Target: PRC-barrel domain-containing protein, from Xanthomonadales (the sequence may be one domain of it).

Target sequence: MSLTEQLDLKDGETLRVDSSRQTGPLANIDITNYSVLDARGDVVGKVEYTEDMAIKGFKVTHKAVRTDLEGKTVLQKFW

Starting nanobody sequence: QVQLVESGGGLVQAGGSLRLSCAASGFTSSIYRMRWYRQAPGKEREWVAAIYTVDGNTYYADSVKGRFTISRDNAKNTVYLQMNSLKPEDTAVYYCNVKLLDILSDGSYYWGQGTQVTVSA

Modelled complex:
């Protein structure tokens, strides 16, 4: 299941990649920060997307946290 | 079909250098990041270095910091691992791992077949 399927995007909303970083005790976690853009291209929210690749077997688990412009969490998903 | 081809492995004496390459082709979307892993006989595969294409950030395992340098050729889908001051404990099969920038699927992660690096005392 994709990131966009997990988010409550309104019609015309899109994601823009802002930054990325690696973290975790064995450097096994990718974190991507997105802006949520409305149909006019204005930023209306943020998403922090975490992908955790297991060291053994390399299965990936996912976390997405969407916040509004005031930093309030409006959605959090794991899969 | 996505293909990753590692090359540049070989036998080298301690204190020597090697440069590994991972050439990537057949991708349907942009590459998000590339990593090197290694696996010594009888050990679990371990992470070595990473480069993120969005911002160019690089990361290194403590055991290789100051000795290894990861880089990419912007004109090619190729990542390099320059390995200097090699030690016998660097002996391993080195694997390239690629993640695509793909928000419409649940992740696209690819492994190469590996290239052997052997460092003799």
């Amino acid at each position: 299941m994709s990131l966009t399927e997990q988010l409550d995007l309104k019609d015309g909303e899109t994601l823009r990649v802002d930054s990325s970083r690696q973290t975790g005790p064995l450097a096994n976690i990718d974190i991507t920060n997105y802006s949520v853009l409305d149909a006019r291209g204005d930023v209306v929210g943020k998403v922090e997307y975490t992908e955790d690749m297991a060291i053994k077997g390399f299965k990936v688990t996912h976390k997405a946290v969407r916040t509004d412009l005031e930093g309030k969490t409006v959605l959090q998903k794991f899969w | 079909q996505v293909q990753l081809v590692e090359s540049g492995g070989g036998l080298v004496q301690a204190g020597g250098s090697l440069r590994l390459s991972c050439a990537a082709s057949g991708f349907t979307s942009s590459i998000y990041r590339m990593r090197w892993y290694r696996q010594a006989p009888g050990k679990e595969r371990e992470w070595v270095a990473a480069i993120y294409t969005v911002d160019g950030n690089t990361y290194y395992a403590d055991s290789v910091k100051g000795r290894f340098t990861i880089s990419r050729d912007n004109a090619k889908n190729t990542v390099y691992l320059q390995m200097n001051s090699l030690k016998p404990e660097d002996t391993a099969v080195y694997y390239c791992n690629v993640k695509l920038l793909d928000i419409l699927s649940d992740g696209s992660y690819y492994w190469g077949q590996g290239t052997q690096v052997t460092v003799s005392a």

Every structure and every binding outcome described here was computed from modeled complexes of the two proteins; none was measured. Residues are numbered sequentially along each chain.

## Mutant 1: L104P

This substitution replaced a leucine in CDR3 of the binder with proline. The starting complex had no reliable modeled placement, so what L104 touched could not be said.

Predicted affinity rose, and L104P was carried into the baseline. In the new model, P104 packed against the target's L3, in a helix, and Y34, in a strand. Both residues are nonpolar, so the likely difference is proline's stiffer backbone, which may hold the loop in a suitable shape.

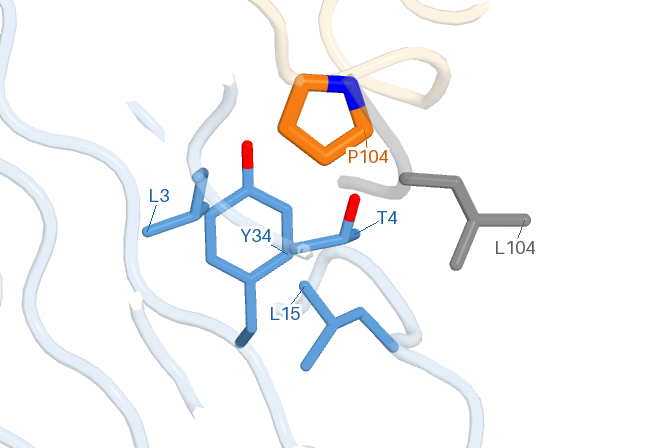
Close-up of L104P, with the old binder laid onto the new pose: old side chain gray, new one orange, and target residues L3, T4, L15 and Y34 blue. Only one of the repeated predictions is pictured each time, with dashes for its possible hydrogen bonds; some don't hold up in repeat predictions, and the text doesn't count them.

## Mutant 2: Y52D

Y52, in CDR2, lay against the target's strand residues S20, R21 and Q22 and hydrogen-bonded to D30. The substitution put a short, acidic aspartate there.

Predicted affinity fell, and the baseline stayed as it was. The model gave no dependable placement for D52, so its contacts are unknown. A plausible reason is the loss of the broad aromatic ring.

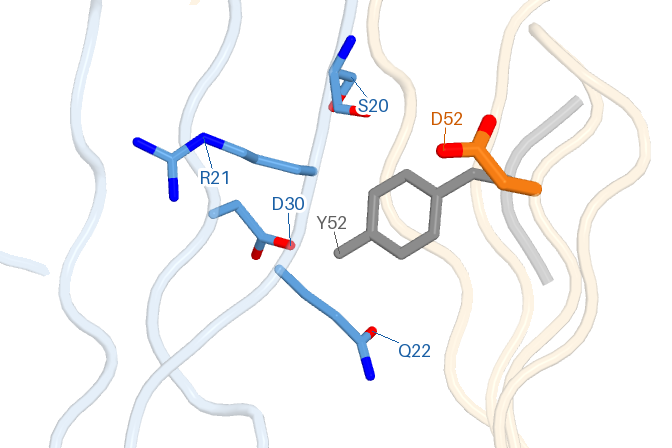
Close-up of Y52D, with target residues S20, R21, Q22 and D30.

## Mutant 3: K99N

K99, in CDR3, packed on the target's E51 and formed a salt bridge with it. Asparagine is shorter and uncharged.

Predicted affinity fell, so K99 was kept. The mutant's pose was too uncertain to read contacts from. Asparagine cannot form a salt bridge with E51, which probably contributed.

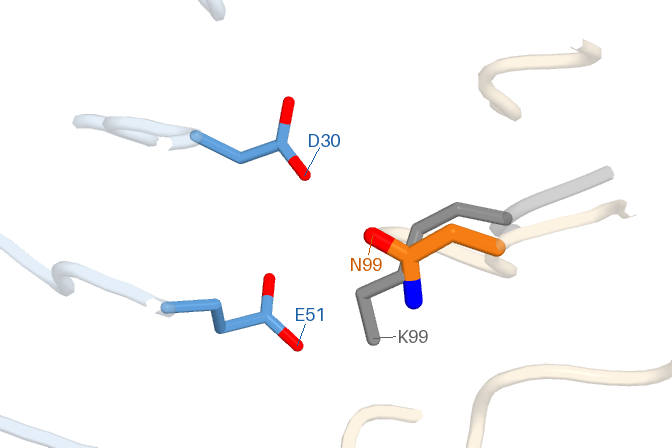
Close-up of K99N, with target residues D30 and E51.

## Mutant 4: R35K

R35, in CDR1, hydrogen-bonded to the target's Q22 and paired with the acidic D30. Lysine keeps the positive charge on a slimmer side chain.

Predicted affinity rose by a large margin, and R35K joined L104P in the baseline. K35 made the same two interactions as R35, so the gain is not explained at this position alone. Elsewhere, the binder's R33 now packed on D30 and formed a salt bridge with E51, and P104 reached T4, while Y59 no longer packed on Q22. The slimmer lysine may have left room for this rearrangement.

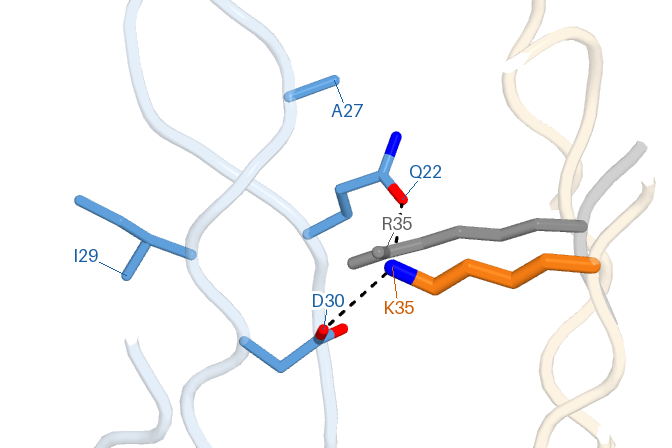
Close-up of R35K, with target residues Q22, A27, I29 and D30.

## Mutant 5: L101R

L101, in CDR3, hydrogen-bonded through its backbone to the target's Y34. The substitution replaced its nonpolar side chain with a long, charged one.

Predicted affinity fell sharply, and the baseline was unchanged. The binder shifted on the target, the bond to Y34 disappeared, and R101 made only slight contact with V17. Y32 gained contacts with T32, and K35 bonded to the backbone of A27, but I31 lost V17 and R33 lost both D30 and E51. A charged side chain probably suits this spot poorly.

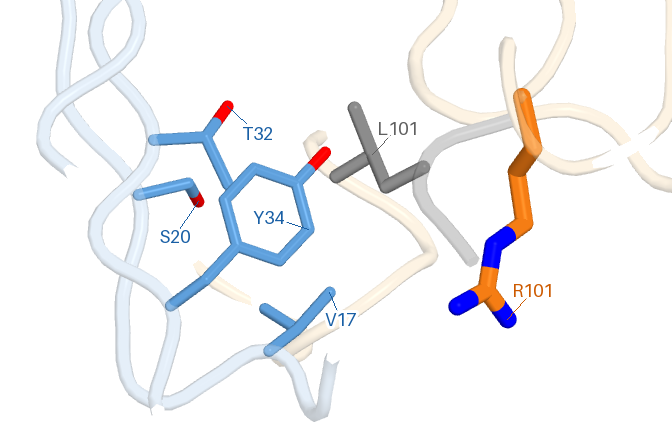
Close-up of L101R, with target residues V17, S20, T32 and Y34.

## Mutant 6: A50G

A50, in CDR2, made slight contact with the target's Q22. Glycine removes its only side-chain carbon.

Predicted affinity fell, and A50 was retained. G50 had no lasting contact with the target, and P104 no longer packed on T4. The lost methyl group was small, so its direct contact may be only part of the reason.

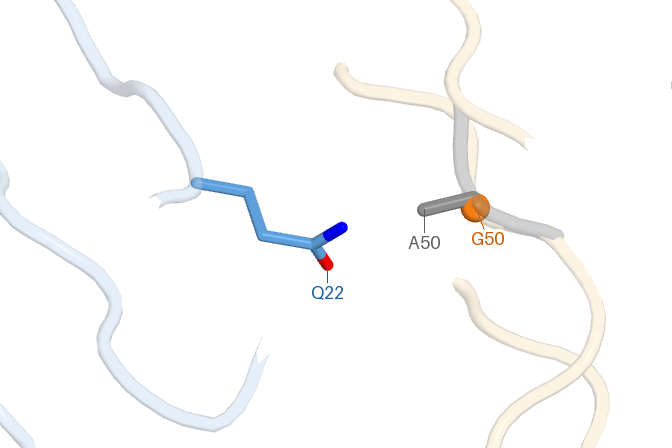
Close-up of A50G, with target residue Q22.

## Mutant 7: Y59S

Y59, in CDR2, lightly touched the target's R21 and Q22. Serine keeps a hydroxyl group but loses the aromatic ring.

Predicted affinity dropped steeply, and the substitution was not kept. S59 did gain a hydrogen bond to Q22, and Y37, K99 and I103 picked up packing on M53, E51 and L15. Against that, R33 lost its salt bridge with E51, Y52 its packing on Q22, and P104 its packing on T4. The new bond apparently did not make up for the missing ring and these losses.

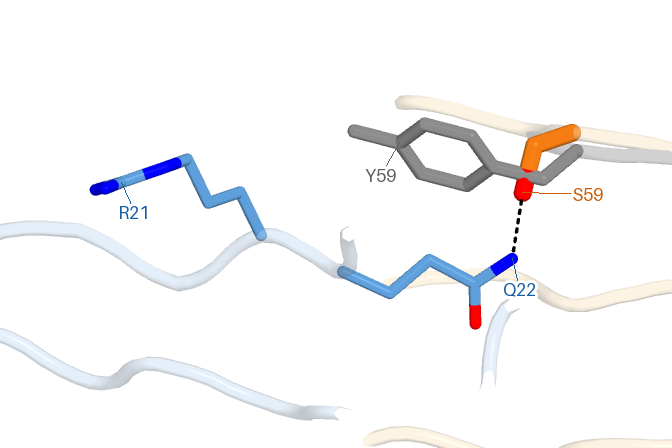
Close-up of Y59S, with target residues R21 and Q22.

## Mutant 8: Y52D

The substitution from mutant 2 was made again, now on the baseline carrying L104P and R35K. Y52 still packed on the target's S20, R21 and Q22 and hydrogen-bonded to D30.

Predicted affinity again fell, and Y52 stayed. This time the contacts could be read: D52 packed only on S20. R33 gained hydrogen bonds to S20 and T32, and V54 packed on S20, while P104 lost T4. Aspartate is too small to cover what tyrosine covered, and its negative charge is probably unwelcome near the target's D30.

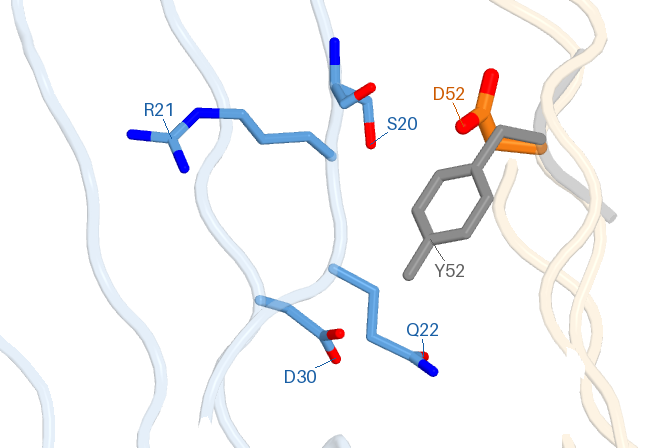
Close-up of Y52D on the later baseline, with target residues S20, R21, Q22 and D30.

## Mutant 9: Y109M

Y109, near the end of CDR3, hydrogen-bonded to the target's E51 and packed on M53 and V60, all in strands. Methionine is nonpolar and has no hydroxyl group.

Predicted affinity fell by a wide margin, and the baseline stood. M109 still packed on M53 and V60 but lost the bond to E51. The pose also shifted: Y32 bonded to T32, and K35 and Y37 bonded to the backbone of A27, while I31 lost V17 and R33 lost D30 and E51. Packing alone was seemingly not enough here; the tyrosine's polar end probably mattered too.

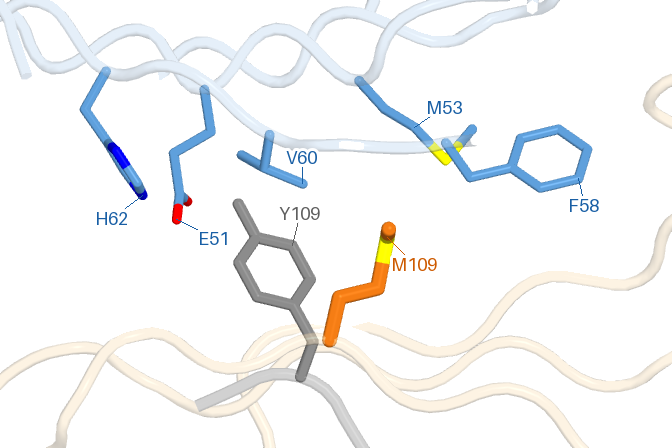
Close-up of Y109M, with target residues E51, M53, F58, V60 and H62.

## Mutant 10: V54H

V54, in CDR2, lightly touched the target's strand residues V17, D18, S19 and S20. Histidine is larger, aromatic and more polar.

Predicted affinity fell heavily, so V54 remained. No trustworthy pose emerged, leaving H54's contacts unknown. Its greater polarity may have been the problem.

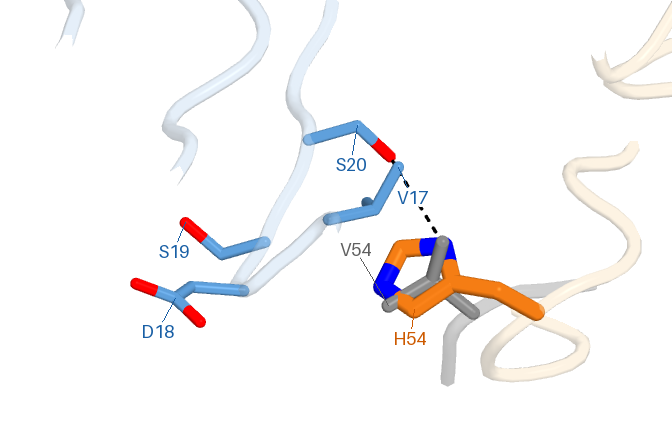
Close-up of V54H, with target residues V17, D18, S19 and S20.

## Mutant 11: L101Q

L101 still held the target's Y34 through a backbone hydrogen bond. Glutamine is close to leucine in size, but polar and uncharged.

Predicted affinity fell, though less than with L101R, and leucine was kept. Q101 had no stable contact with the target, and the pose moved. Y32 gained contacts with D30 and T32; I31 lost V17, and R33 lost D30 and E51. Since glutamine carries no charge, polarity itself seems unfavorable at this position.

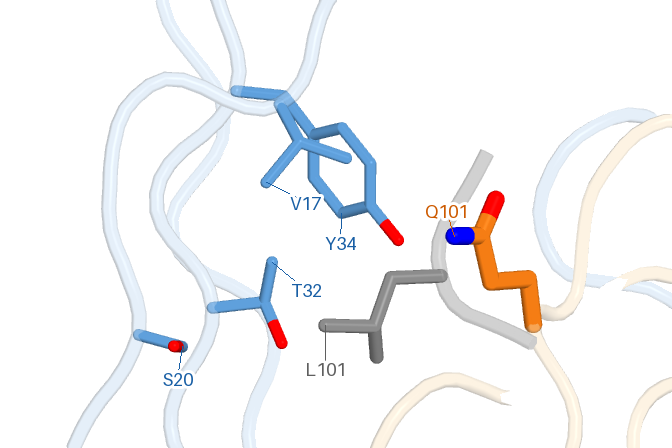
Close-up of L101Q, with target residues V17, S20, T32 and Y34.

## Mutant 12: V54L

V54 made the same light contacts with the target's V17, D18, S19 and S20 as before. Leucine is also nonpolar, but slightly longer.

Predicted affinity rose by a large margin, and V54L joined L104P and R35K in the baseline. L54 packed on S19. Y37 now packed on M53, Y59 on Q22, and P104 formed a backbone-to-backbone hydrogen bond with L3, although K99 lost its salt bridge with E51. The extra length probably let a nonpolar side chain fill this spot better.

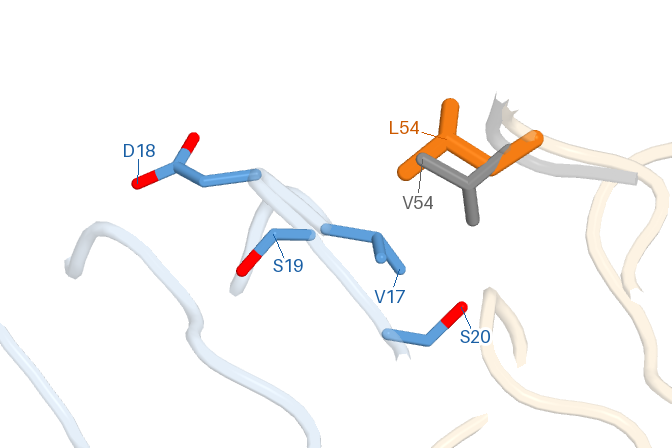
Close-up of V54L, with target residues V17, D18, S19 and S20.

## Mutant 13: L101S

On the new baseline, L101 kept its backbone hydrogen bond to the target's Y34. Serine is small and polar.

Predicted affinity fell far below the baseline, which did not change. S101 made no lasting contact, and the pose shifted again. Y32 bonded to T32, K35 to the backbone of A27 and Y37 to the backbone of L26, while I31 lost V17, R33 lost E51 and Y37 lost M53. Like arginine and glutamine, serine lacks leucine's nonpolar bulk, which may be what keeps the loop in place.

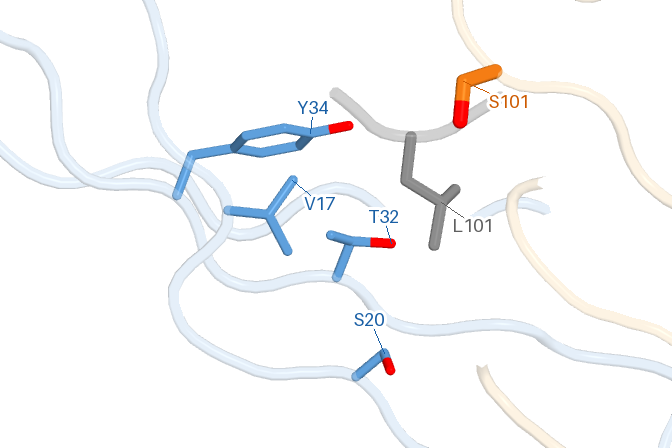
Close-up of L101S, with target residues V17, S20, T32 and Y34.

## Mutant 14: R33Y

R33, in CDR1, packed on the target's D30 and formed salt bridges with D30 and E51. Tyrosine is bulky but uncharged.

Predicted affinity fell greatly, and R33 was retained. The modeled placement was unreliable, so Y33's contacts cannot be given. Losing a positive charge that faced two acidic residues is the likely reason.

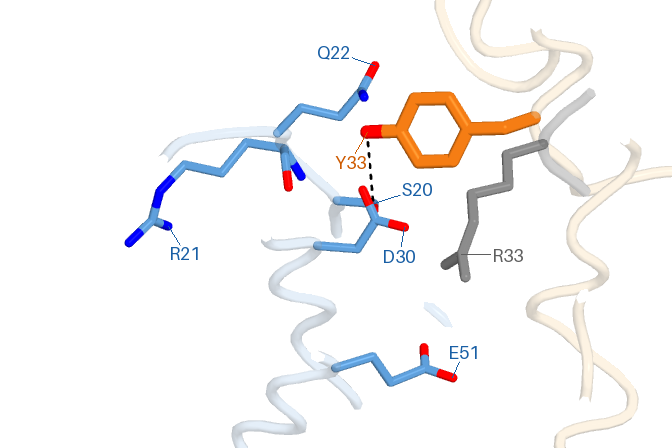
Close-up of R33Y, with target residues S20, R21, Q22, D30 and E51.

## Mutant 15: A50L

A50 lightly touched the target's Q22. Leucine is considerably larger.

Predicted affinity dropped by a large amount, and alanine stayed. The model found no convincing pose. With glycine also unfavorable here, the position probably has room for a small side chain but not a bulky one.

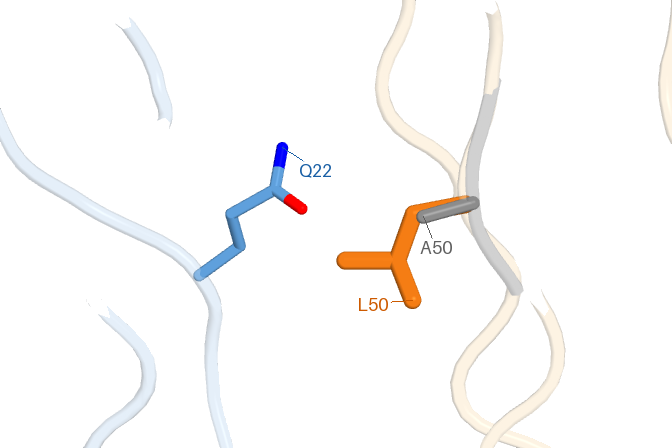
Close-up of A50L, with the variant laid onto the earlier design's pose and target residue Q22.

## Mutant 16: K35Y

K35 hydrogen-bonded to the target's Q22 and formed a salt bridge with D30. Tyrosine brings an aromatic ring but no positive charge.

Predicted affinity fell strongly, and K35 remained. No pose was reliable enough to show new contacts. Loss of the charge opposite D30 is the probable cause.

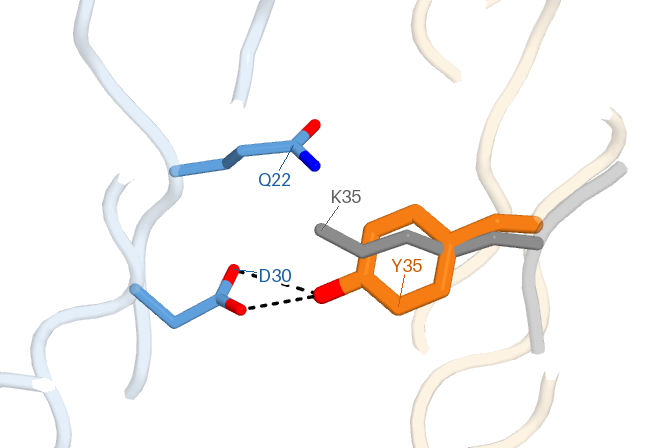
Close-up of K35Y, with target residues Q22 and D30.

## Mutant 17: P104L

P104 packed on the target's L3, T4, L15 and Y34 and shared a backbone-to-backbone hydrogen bond with L3. This substitution restored the starting leucine, now alongside K35 and L54.

Predicted affinity fell far, and proline was kept. L104 again had no well-defined placement. Leucine is nonpolar too, so proline's stiffness remains the likelier advantage.

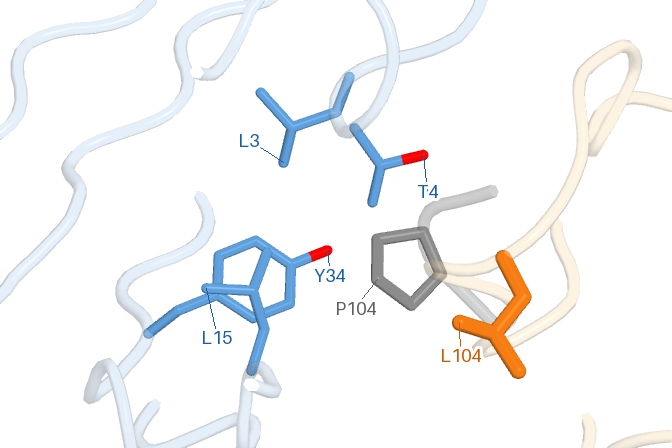
Close-up of P104L, with the variant laid onto the earlier design's pose and target residues L3, T4, L15 and Y34.

## Mutant 18: G107A

G107, in CDR3, only grazed the target's M1 and S2. Alanine adds a single methyl group.

Predicted affinity fell markedly, and glycine stayed. Yet A107 packed on S2, and K99 regained its salt bridge with E51. The contacts therefore do not explain the drop; reduced loop flexibility is one possibility.

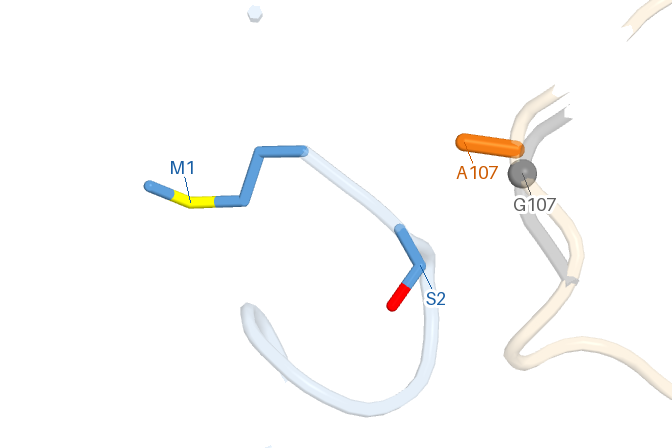
Close-up of G107A, with target residues M1 and S2.

## Overall best

The best design was the baseline set by mutant 12: the starting nanobody with L104P, R35K and V54L. Its predicted affinity was far above the start's, and its modeled interface was well defined.

Best sequence: QVQLVESGGGLVQAGGSLRLSCAASGFTSSIYRMKWYRQAPGKEREWVAAIYTLDGNTYYADSVKGRFTISRDNAKNTVYLQMNSLKPEDTAVYYCNVKLLDIPSDGSYYWGQGTQVTVSA

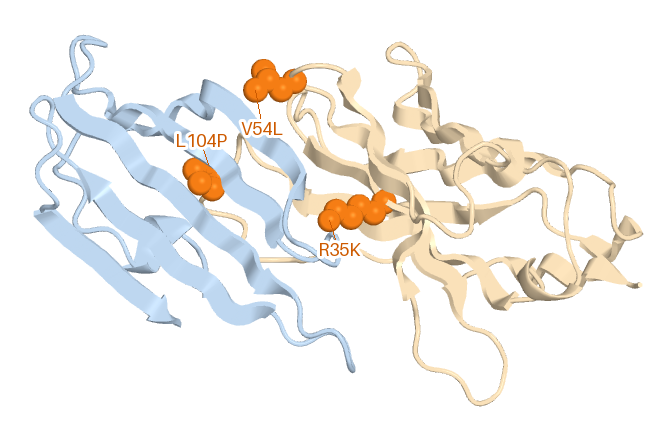
The whole complex, target pale blue and binder pale orange, with the side chains that differ from the start shown as orange spheres.

## What this target favors

The predictions favored positive charge in CDR1 facing the target's acidic D30 and E51. R33 and K35 supplied it, and tyrosine at either position cost much predicted affinity. At 35, lysine was preferred to arginine.

In CDR2, Y52 and Y59 covered the target strand around S20 to Q22. Replacing either with a small polar or acidic residue was unfavorable, even where serine gained a hydrogen bond. Position 54 favored a nonpolar side chain, leucine over valine, and not histidine. Position 50 favored alanine over both glycine and leucine.

In CDR3, P104 met L3, T4, L15 and Y34, and proline beat leucine on two baselines. L101 should stay nonpolar: arginine, glutamine and serine all lowered predicted affinity and shifted the pose. Y109 combined packing with a hydrogen bond to E51, which methionine could not match. G107 is best left alone, though the reason is unclear.

K99 is less certain. Asparagine was unfavorable there, yet the best design lacked the salt bridge between K99 and E51, and regaining it did not offset G107A.

I31, Y37, R45 and W47 also touched the target in the best model, at V17, M53, F58, and Q22 with A27, but were never varied, so their importance remains untested.

Overall, the predictions advise against removing positive charge near D30 and E51, trimming the CDR2 tyrosines, or placing polar side chains at 101. They also suggest judging a substitution by the whole interface, since a new contact often came with losses elsewhere.